Side-chain swaps in a nanobody against an outer membrane beta-barrel protein

A loop lysine, ringed by side chains from the nanobody's CDR3, was the most distinctive residue of the site. The target was an outer membrane protein beta-barrel domain-containing protein, possibly a single domain of it.

Target sequence: MIALKENLIMKKLLLSTMLLALSFAYGQEKKEKLTIEKGTWYTSANFSIGHNSNEFEGSPETSKYFNFNFSPKVGYTINDNLIIGLGVGYGYSKSESGSQIGKGNSYQIFPYVKKHFPLGKKLTISLQGEFSYSYADYSSNINSTPYERSTNQYFVGIRPGLTYFLNKNIALEANIGSLGYSKTDQDESSFPDRESDSFQFNINSTDLMFGLSYYW

Starting nanobody (VHH): EVQLVESGGRLVRTGGSLRLSCAASGFTVSDFRMGWFRQAPGKEREVVAAIYRRDGLTWHADFVKGRFTISRDNAKNTVYLQMNSLKPEDTAVYYCAADRSPVSLEEYDYWGQGTQVTVSS

Predicted complex (target, then binder):
Amino acid sequence: MIALKENLIMKKLLLSTMLLALSFAYGQEKKEKLTIEKGTWYTSANFSIGHNSNEFEGSPETSKYFNFNFSPKVGYTINDNLIIGLGVGYGYSKSESGSQIGKGNSYQIFPYVKKHFPLGKKLTISLQGEFSYSYADYSSNINSTPYERSTNQYFVGIRPGLTYFLNKNIALEANIGSLGYSKTDQDESSFPDRESDSFQFNINSTDLMFGLSYYW
Amino acid sequence: EVQLVESGGRLVRTGGSLRLSCAASGFTVSDFRMGWFRQAPGKEREVVAAIYRRDGLTWHADFVKGRFTISRDNAKNTVYLQMNSLKPEDTAVYYCAADRSPVSLEEYDYWGQGTQVTVSS
Repeated sequence: MIALKENLIMKKLLLSTMLLALSFAYGQEKKEKLTIEKGTWYTSANFSIGHNSNEFEGSPETSKYFNFNFSPKVGYTINDNLIIGLGVGYGYSKSESGSQIGKGNSYQIFPYVKKHFPLGKKLTISLQGEFSYSYADYSSNINSTPYERSTNQYFVGIRPGLTYFLNKNIALEANIGSLGYSKTDQDESSFPDRESDSFQFNINSTDLMFGLSYYW
Repeated sequence: EVQLVESGGRLVRTGGSLRLSCAASGFTVSDFRMGWFRQAPGKEREVVAAIYRRDGLTWHADFVKGRFTISRDNAKNTVYLQMNSLKPEDTAVYYCAADRSPVSLEEYDYWGQGTQVTVSS
């Protein structure tokens, strides 16, 4: 009964959101639509930065975490508001807890297709369909016991986003979550290899990336 | 120097027809997005129709669909607005505009002086 009730609430929310989007789009019919013209080249760089610091109760130790992600991409507009392209990504993370220091690097490549849906004069909603491969390594320098891990991750799915055009050439971008399928293969030094897969719908701060884009 | 000169605006009766012309100089019209705008007294300027670069695809606002047609003649470097079934609410100053950019934002860089169209009842 509780699960049925939450499902109904989610359906009502989705319907309300669709009706709002349709109403807003309908109110724009009398104006020329925002159009990224066929033949336009596109480049963007998306990034995120995070930092956390925690203190453990009853301990003098602090736990610190830092991460940085950077995802440049390039594309070509094959039809009005429809871009096909390729992106690469780099991520860095560092964790500290007492004398333990862990570091991670990740590398990503993702071919994509991106469709823009105009929403007013300077704003679009976008859907980016992509296939992504990423490789990550992690190492920890714990006093007498080194630990290393490598991860291969594959993703296929859709990333919704917003694009706000500052002018005819430059825009700000924000990506909001993802919906898709992923598979992870993990190799650890001292442990058996692991595999996992999942299908997820994610809208949270860890999937928020902001970017600057240029069109020519 | 880029110049746009509108002509053909005049007084016509309701239900009449009129063709506006926009002669362009300093650029080739097929290399630019060309548009017609109108502004009635006390109202905001609004886009009426546009014709896009190279492929010549057109767009018309819903309030003029089926009545107005944008076209261009590359040999004469001229853009036209054929206006049929005119109504008194079509009374306005009509402007020709041109823009060359990768993203079309209803912002046009070049504008003509305008031509007055008046539709009497």

Residues are numbered sequentially along each chain, not by an antibody scheme. That lysine, target Lys168, initially formed salt bridges with binder Asp99 and Asp109, while target Glu32 and Glu37 paired with binder Arg33 and Arg53. Each mutant was made from, and compared with, the best design so far, called the working design. All structures and effects came from computation rather than experiment.

1. F32Y left predicted affinity about the same. Neither phenylalanine nor tyrosine at this CDR1 position made steady contact with the target, so the added hydroxyl apparently found no partner there. The swap was not kept.

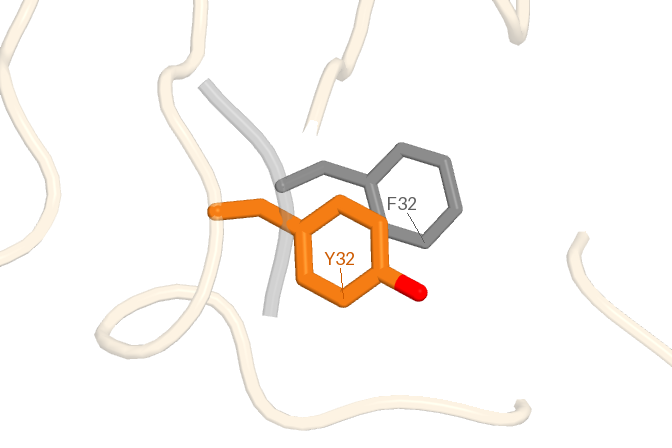
F32Y, with no target residue near enough to draw; close-ups show old side chains in gray, new ones in orange and target residues in blue. Here and below, any dashes link polar atoms that lie close in one sampled model; the text goes by what most predictions agree on, which may be fewer bonds.

2. R53N with P102T was computed to be roughly neutral. In CDR2, the salt bridge to target Glu37 gave way to a glancing contact. In CDR3, threonine preserved proline's backbone hydrogen bonds to target Glu37 and Thr40 and its packing against Thr40 and Trp216, but not against Asn169 and Tyr215. The contacts did not explain why these losses cost so little. Neither swap was retained.

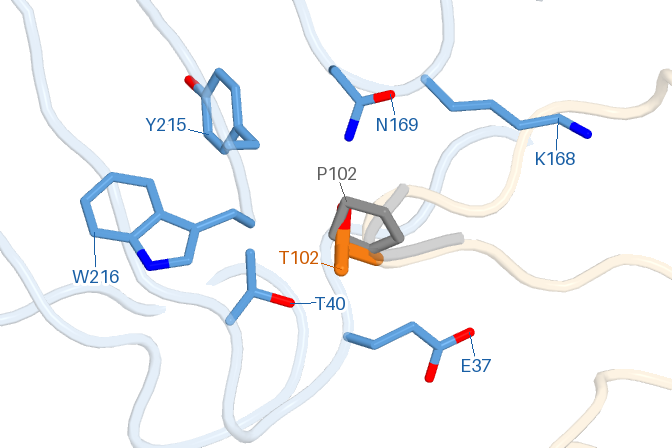
P102T among target Glu37, Thr40, Asn169, Tyr215 and Trp216.

3. S104N was predicted to boost binding and entered the working design. This CDR3 residue kept its backbone hydrogen bond with target Thr35 and exchanged a hydrogen bond to Glu37 for one to Glu32. Binder Arg33 moved its salt bridge the opposite way, from Glu32 to Glu37. The gain may have come from a better arrangement of polar groups around the two glutamates.

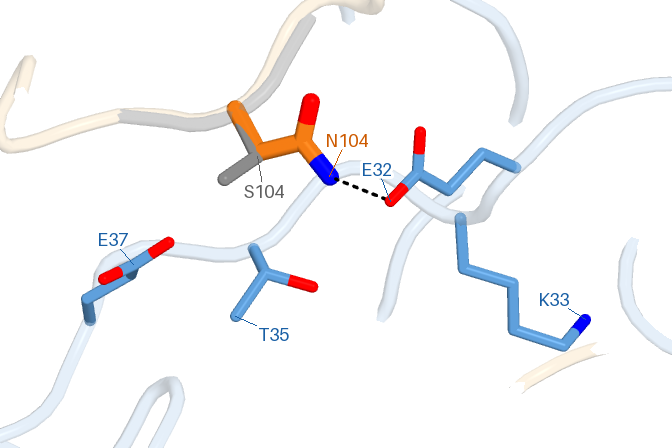
S104N beside target Glu32, Lys33, Thr35 and Glu37.

4. With R54W and E107Y, computed binding went down, and both were dropped. Either residue at CDR2 position 54 only brushed target Lys38. In CDR3, Tyr107 kept the packing and backbone hydrogen bond to target Lys168 but lacked glutamate's salt bridge to target Lys122. Removing a negative charge near two lysines was a plausible cause, although neither swap was tested alone.

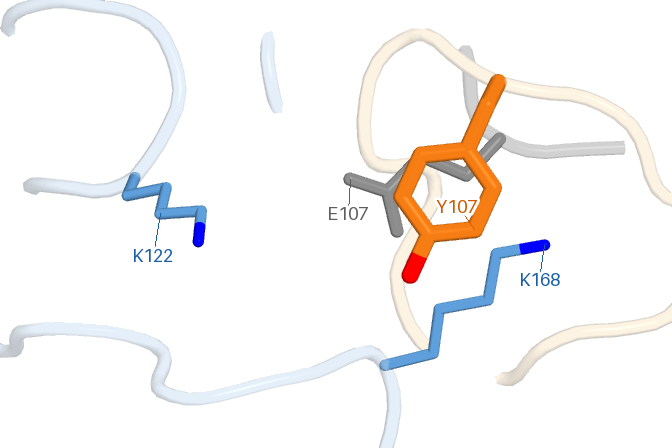
E107Y near target Lys122 and Lys168.

5. R54W with E107W made the modelled interaction much weaker, and the mutant was discarded. It could not be placed reliably on the target, so its contacts were unknown. It differed from the previous mutant only at binder position 107, suggesting that bulky tryptophan suited the space by target Lys122 and Lys168 even less than tyrosine did.

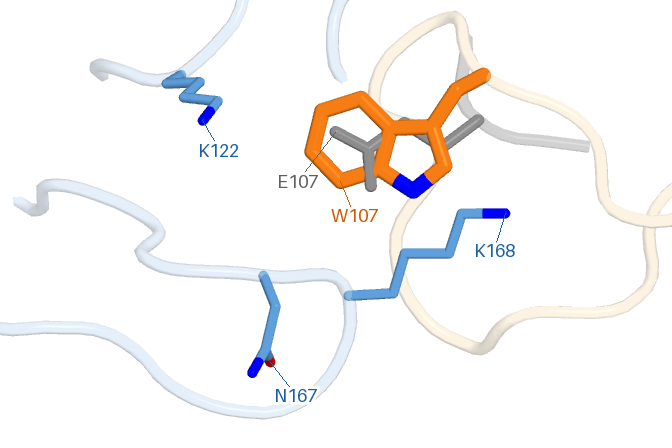
E107W with target Lys122, Asn167 and Lys168.

6. Predicted affinity was lower with R33H. The salt bridge from this CDR1 arginine to target Glu37 became a hydrogen bond. Histidine is shorter and mostly uncharged, which probably made it a poorer partner for the carboxylate. Arg33 stayed.

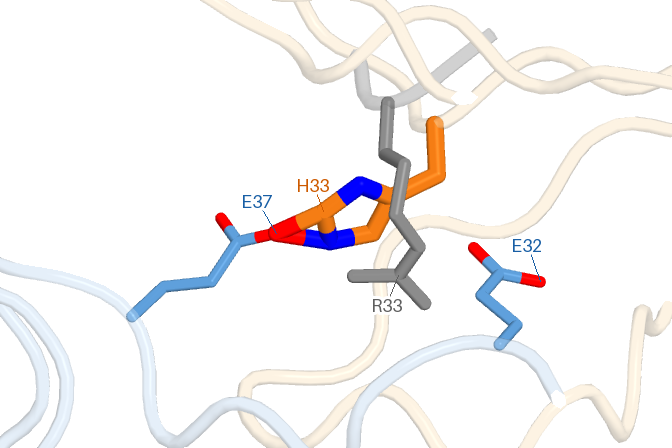
R33H beside target Glu32 and Glu37.

7. R33Y was computed to be strongly unfavorable and was rejected. No dependable binding geometry emerged, leaving the new contacts uncertain. Tyrosine, like histidine, could not replace arginine's salt bridge with target Glu37, and its larger ring may also have been harder to accommodate.

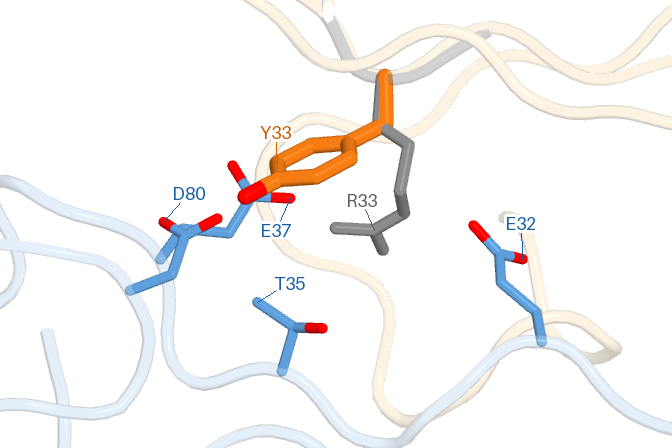
R33Y laid onto the earlier design's pose, with target Glu32, Thr35, Glu37 and Asp80.

8. Computed binding went up with D55S and L57S, and both were carried forward. Neither original CDR2 residue had a steady contact, whereas Ser55 lightly touched target Lys38 and Ser57 grazed target Asp80. Nearby, binder Arg53 gained packing and a backbone hydrogen bond with target Glu37. Smaller side chains may have let the loop settle closer, but the benefit could not be assigned to either swap.

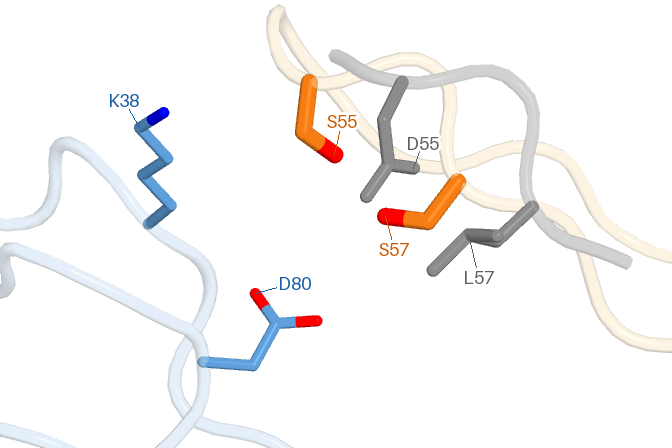
D55S and L57S near target Lys38 and Asp80.

9. Y52R was predicted to diminish binding. Arginine at this CDR2 position still lay against target Glu37 and added a salt bridge to Asp80, but gave up tyrosine's hydrogen bond to Glu32. Binder Val47, Arg53 and Trp59 also lost packing against target Glu32, Glu37 and Lys30, respectively. The new charge pair apparently did not offset this wider loosening, and Tyr52 remained.

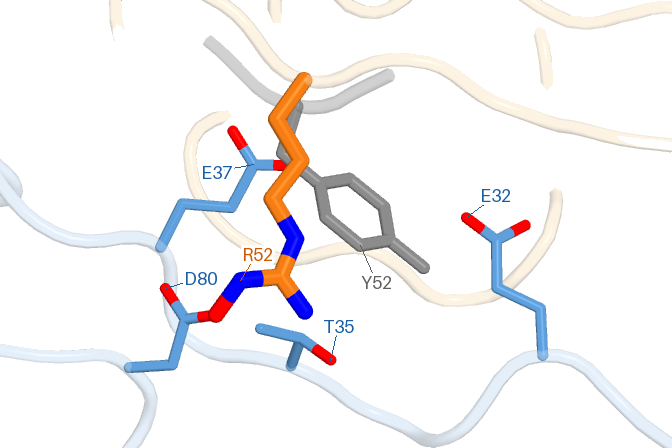
Y52R among target Glu32, Thr35, Glu37 and Asp80.

10. The modelled interaction got stronger with E106G, which joined the working design. This CDR3 glutamate had rested against target Lys31 and Glu32 and hydrogen-bonded to the Glu32 backbone, but had also held its negative charge close to that of Glu32. Glycine made almost no contact. Elsewhere, binder Pro102 gained packing against target Asn169, and binder Glu107 lost its backbone hydrogen bond to Lys168. Relief of charge repulsion probably outweighed the contacts given up.

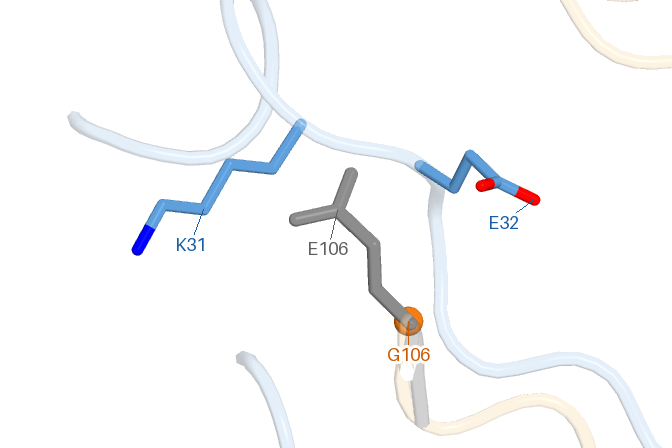
E106G next to target Lys31 and Glu32.

11. N104S, a return to the starting residue, gave lower predicted affinity and was not kept. Serine here made the same kinds of contact as asparagine with target Glu32 and Thr35, so these did not explain the difference. The effect may have been indirect: binder Ser101 lost its hydrogen bond to target Lys168, and binder Arg33 again paired with Glu32, as it had alongside the original serine.

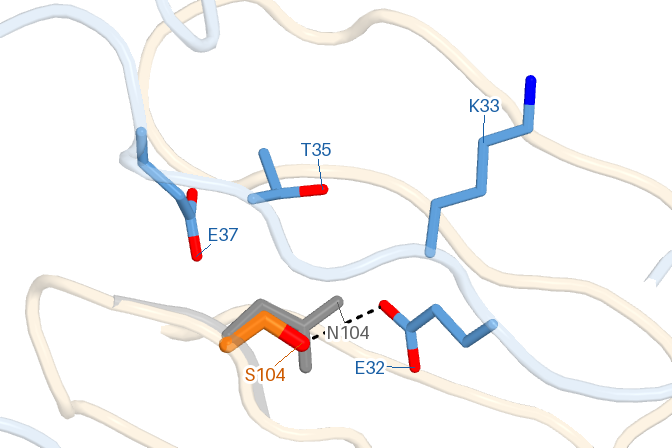
N104S with target Glu32, Lys33, Thr35 and Glu37.

12. Computed binding went down sharply with N104Y. Tyrosine preserved the hydrogen bonds to target Glu32 and Thr35, but leaned on Glu32 and Lys33 instead of Thr35, and binder Ser101 again lost its bond to target Lys168. The ring may have been too large for this position, although the contact changes seemed modest for such a drop. Asn104 was retained.

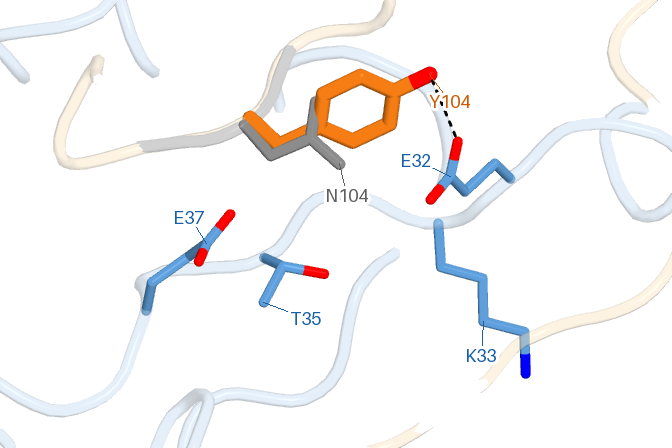
N104Y beside target Glu32, Lys33, Thr35 and Glu37.

13. R53I with S57D was computed to be unfavorable, and the pair was set aside. Ile53 maintained arginine's packing and backbone hydrogen bond with target Glu37, while Asp57 lost serine's faint contact with target Asp80. Several neighboring contacts also shifted. Together the swaps made CDR2 more negative near two acidic target residues, a possible cause, but their separate effects were unresolved.

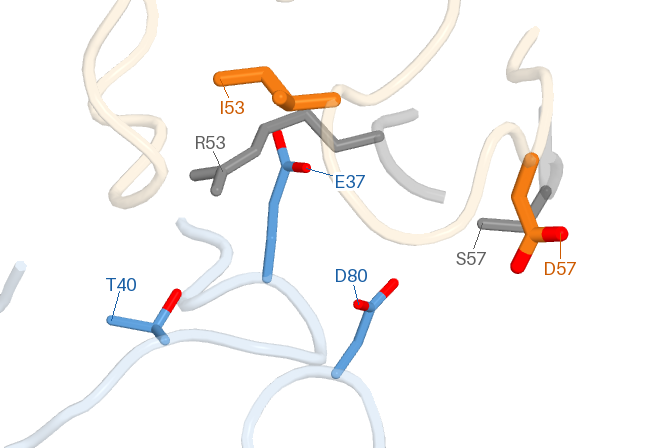
R53I and S57D near target Glu37, Thr40 and Asp80.

14. Predicted affinity was far lower with V103Q. This CDR3 valine had nestled among target Ile36, Phe165, Lys168 and Tyr215. Glutamine added hydrogen bonds to the target backbone at Asn167 and Lys168 but lost contact with Tyr215, and binder Val47, Trp59 and Pro102 each lost some packing. A longer, polar side chain probably fitted this largely hydrophobic patch poorly. Val103 stayed.

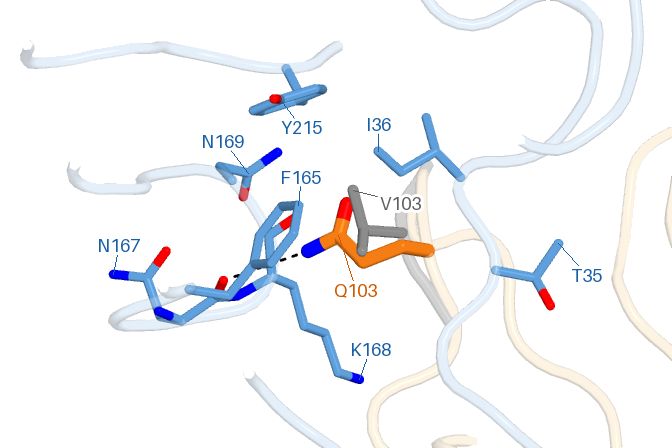
V103Q among target Ile36, Phe165, Asn167, Lys168 and Tyr215.

15. Y52T left the modelled interaction essentially unchanged and was not adopted. Threonine traded tyrosine's hydrogen bond to target Glu32 for packing against Glu37. That bond therefore appeared dispensable, suggesting that its loss alone had not caused the decline with Y52R.

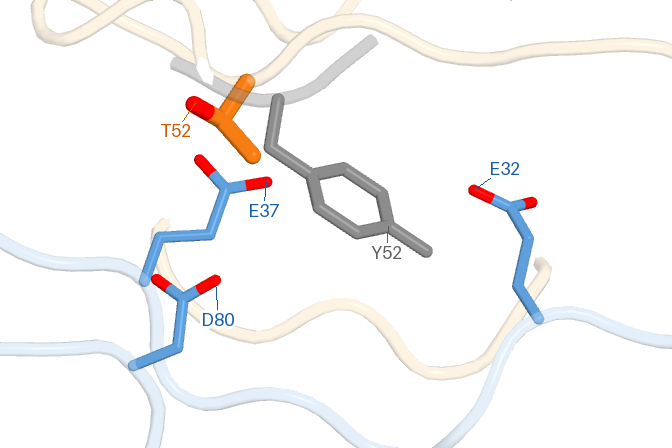
Y52T with target Glu32, Glu37 and Asp80.

The best design overall was mutant 10, which carried D55S, L57S, S104N and E106G. Its predicted affinity was far higher than that of the start, and its interface was modelled with confidence.

Final sequence: EVQLVESGGRLVRTGGSLRLSCAASGFTVSDFRMGWFRQAPGKEREVVAAIYRRSGSTWHADFVKGRFTISRDNAKNTVYLQMNSLKPEDTAVYYCAADRSPVNLGEYDYWGQGTQVTVSS

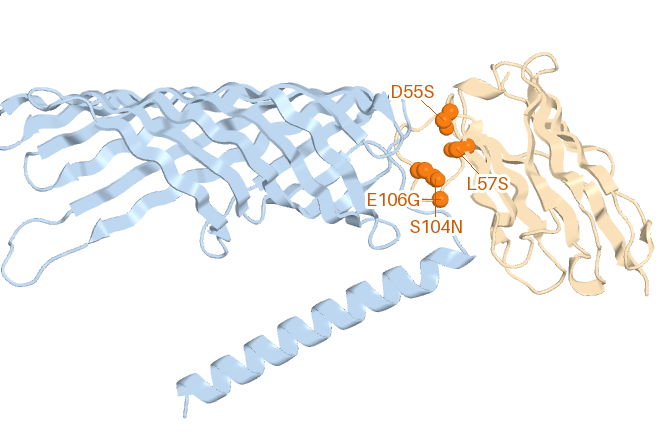
The final complex, with the target in pale blue, the binder in pale orange and the side chains that differ from the start as orange spheres.

Against this target, the predictions favored an interface carried mainly by CDR3. Binder Pro102, Val103 and Leu105 covered a surface that included target Leu34, Ile36, Phe165, Tyr215 and Trp216, with compact, nonpolar valine preferred at 103. Binder positions 102 and 104 bonded backbone to backbone with target Glu37 and Thr35, and asparagine at 104 outperformed both serine and tyrosine. Binder Asp99, Ser101 and Asp109 held target Lys168, while binder Trp59 and Tyr108 met target Glu32, although these residues and Leu105 were never varied.

Around this core, the predictions favored arginine at binder position 33 to pair with target Glu37, serines at 55 and 57 taken together, and glycine over glutamate at 106, beside target Glu32. Binder position 52 accepted tyrosine or threonine. They argued against glutamine at 103, rings at 33 or 104 and arginine at 52, and, as pairs, against aromatics at 54 and 107 or a more negative CDR2 at 53 and 57. Compatible size and local charge appeared to matter more for predicted binding than an extra hydrogen bond or salt bridge.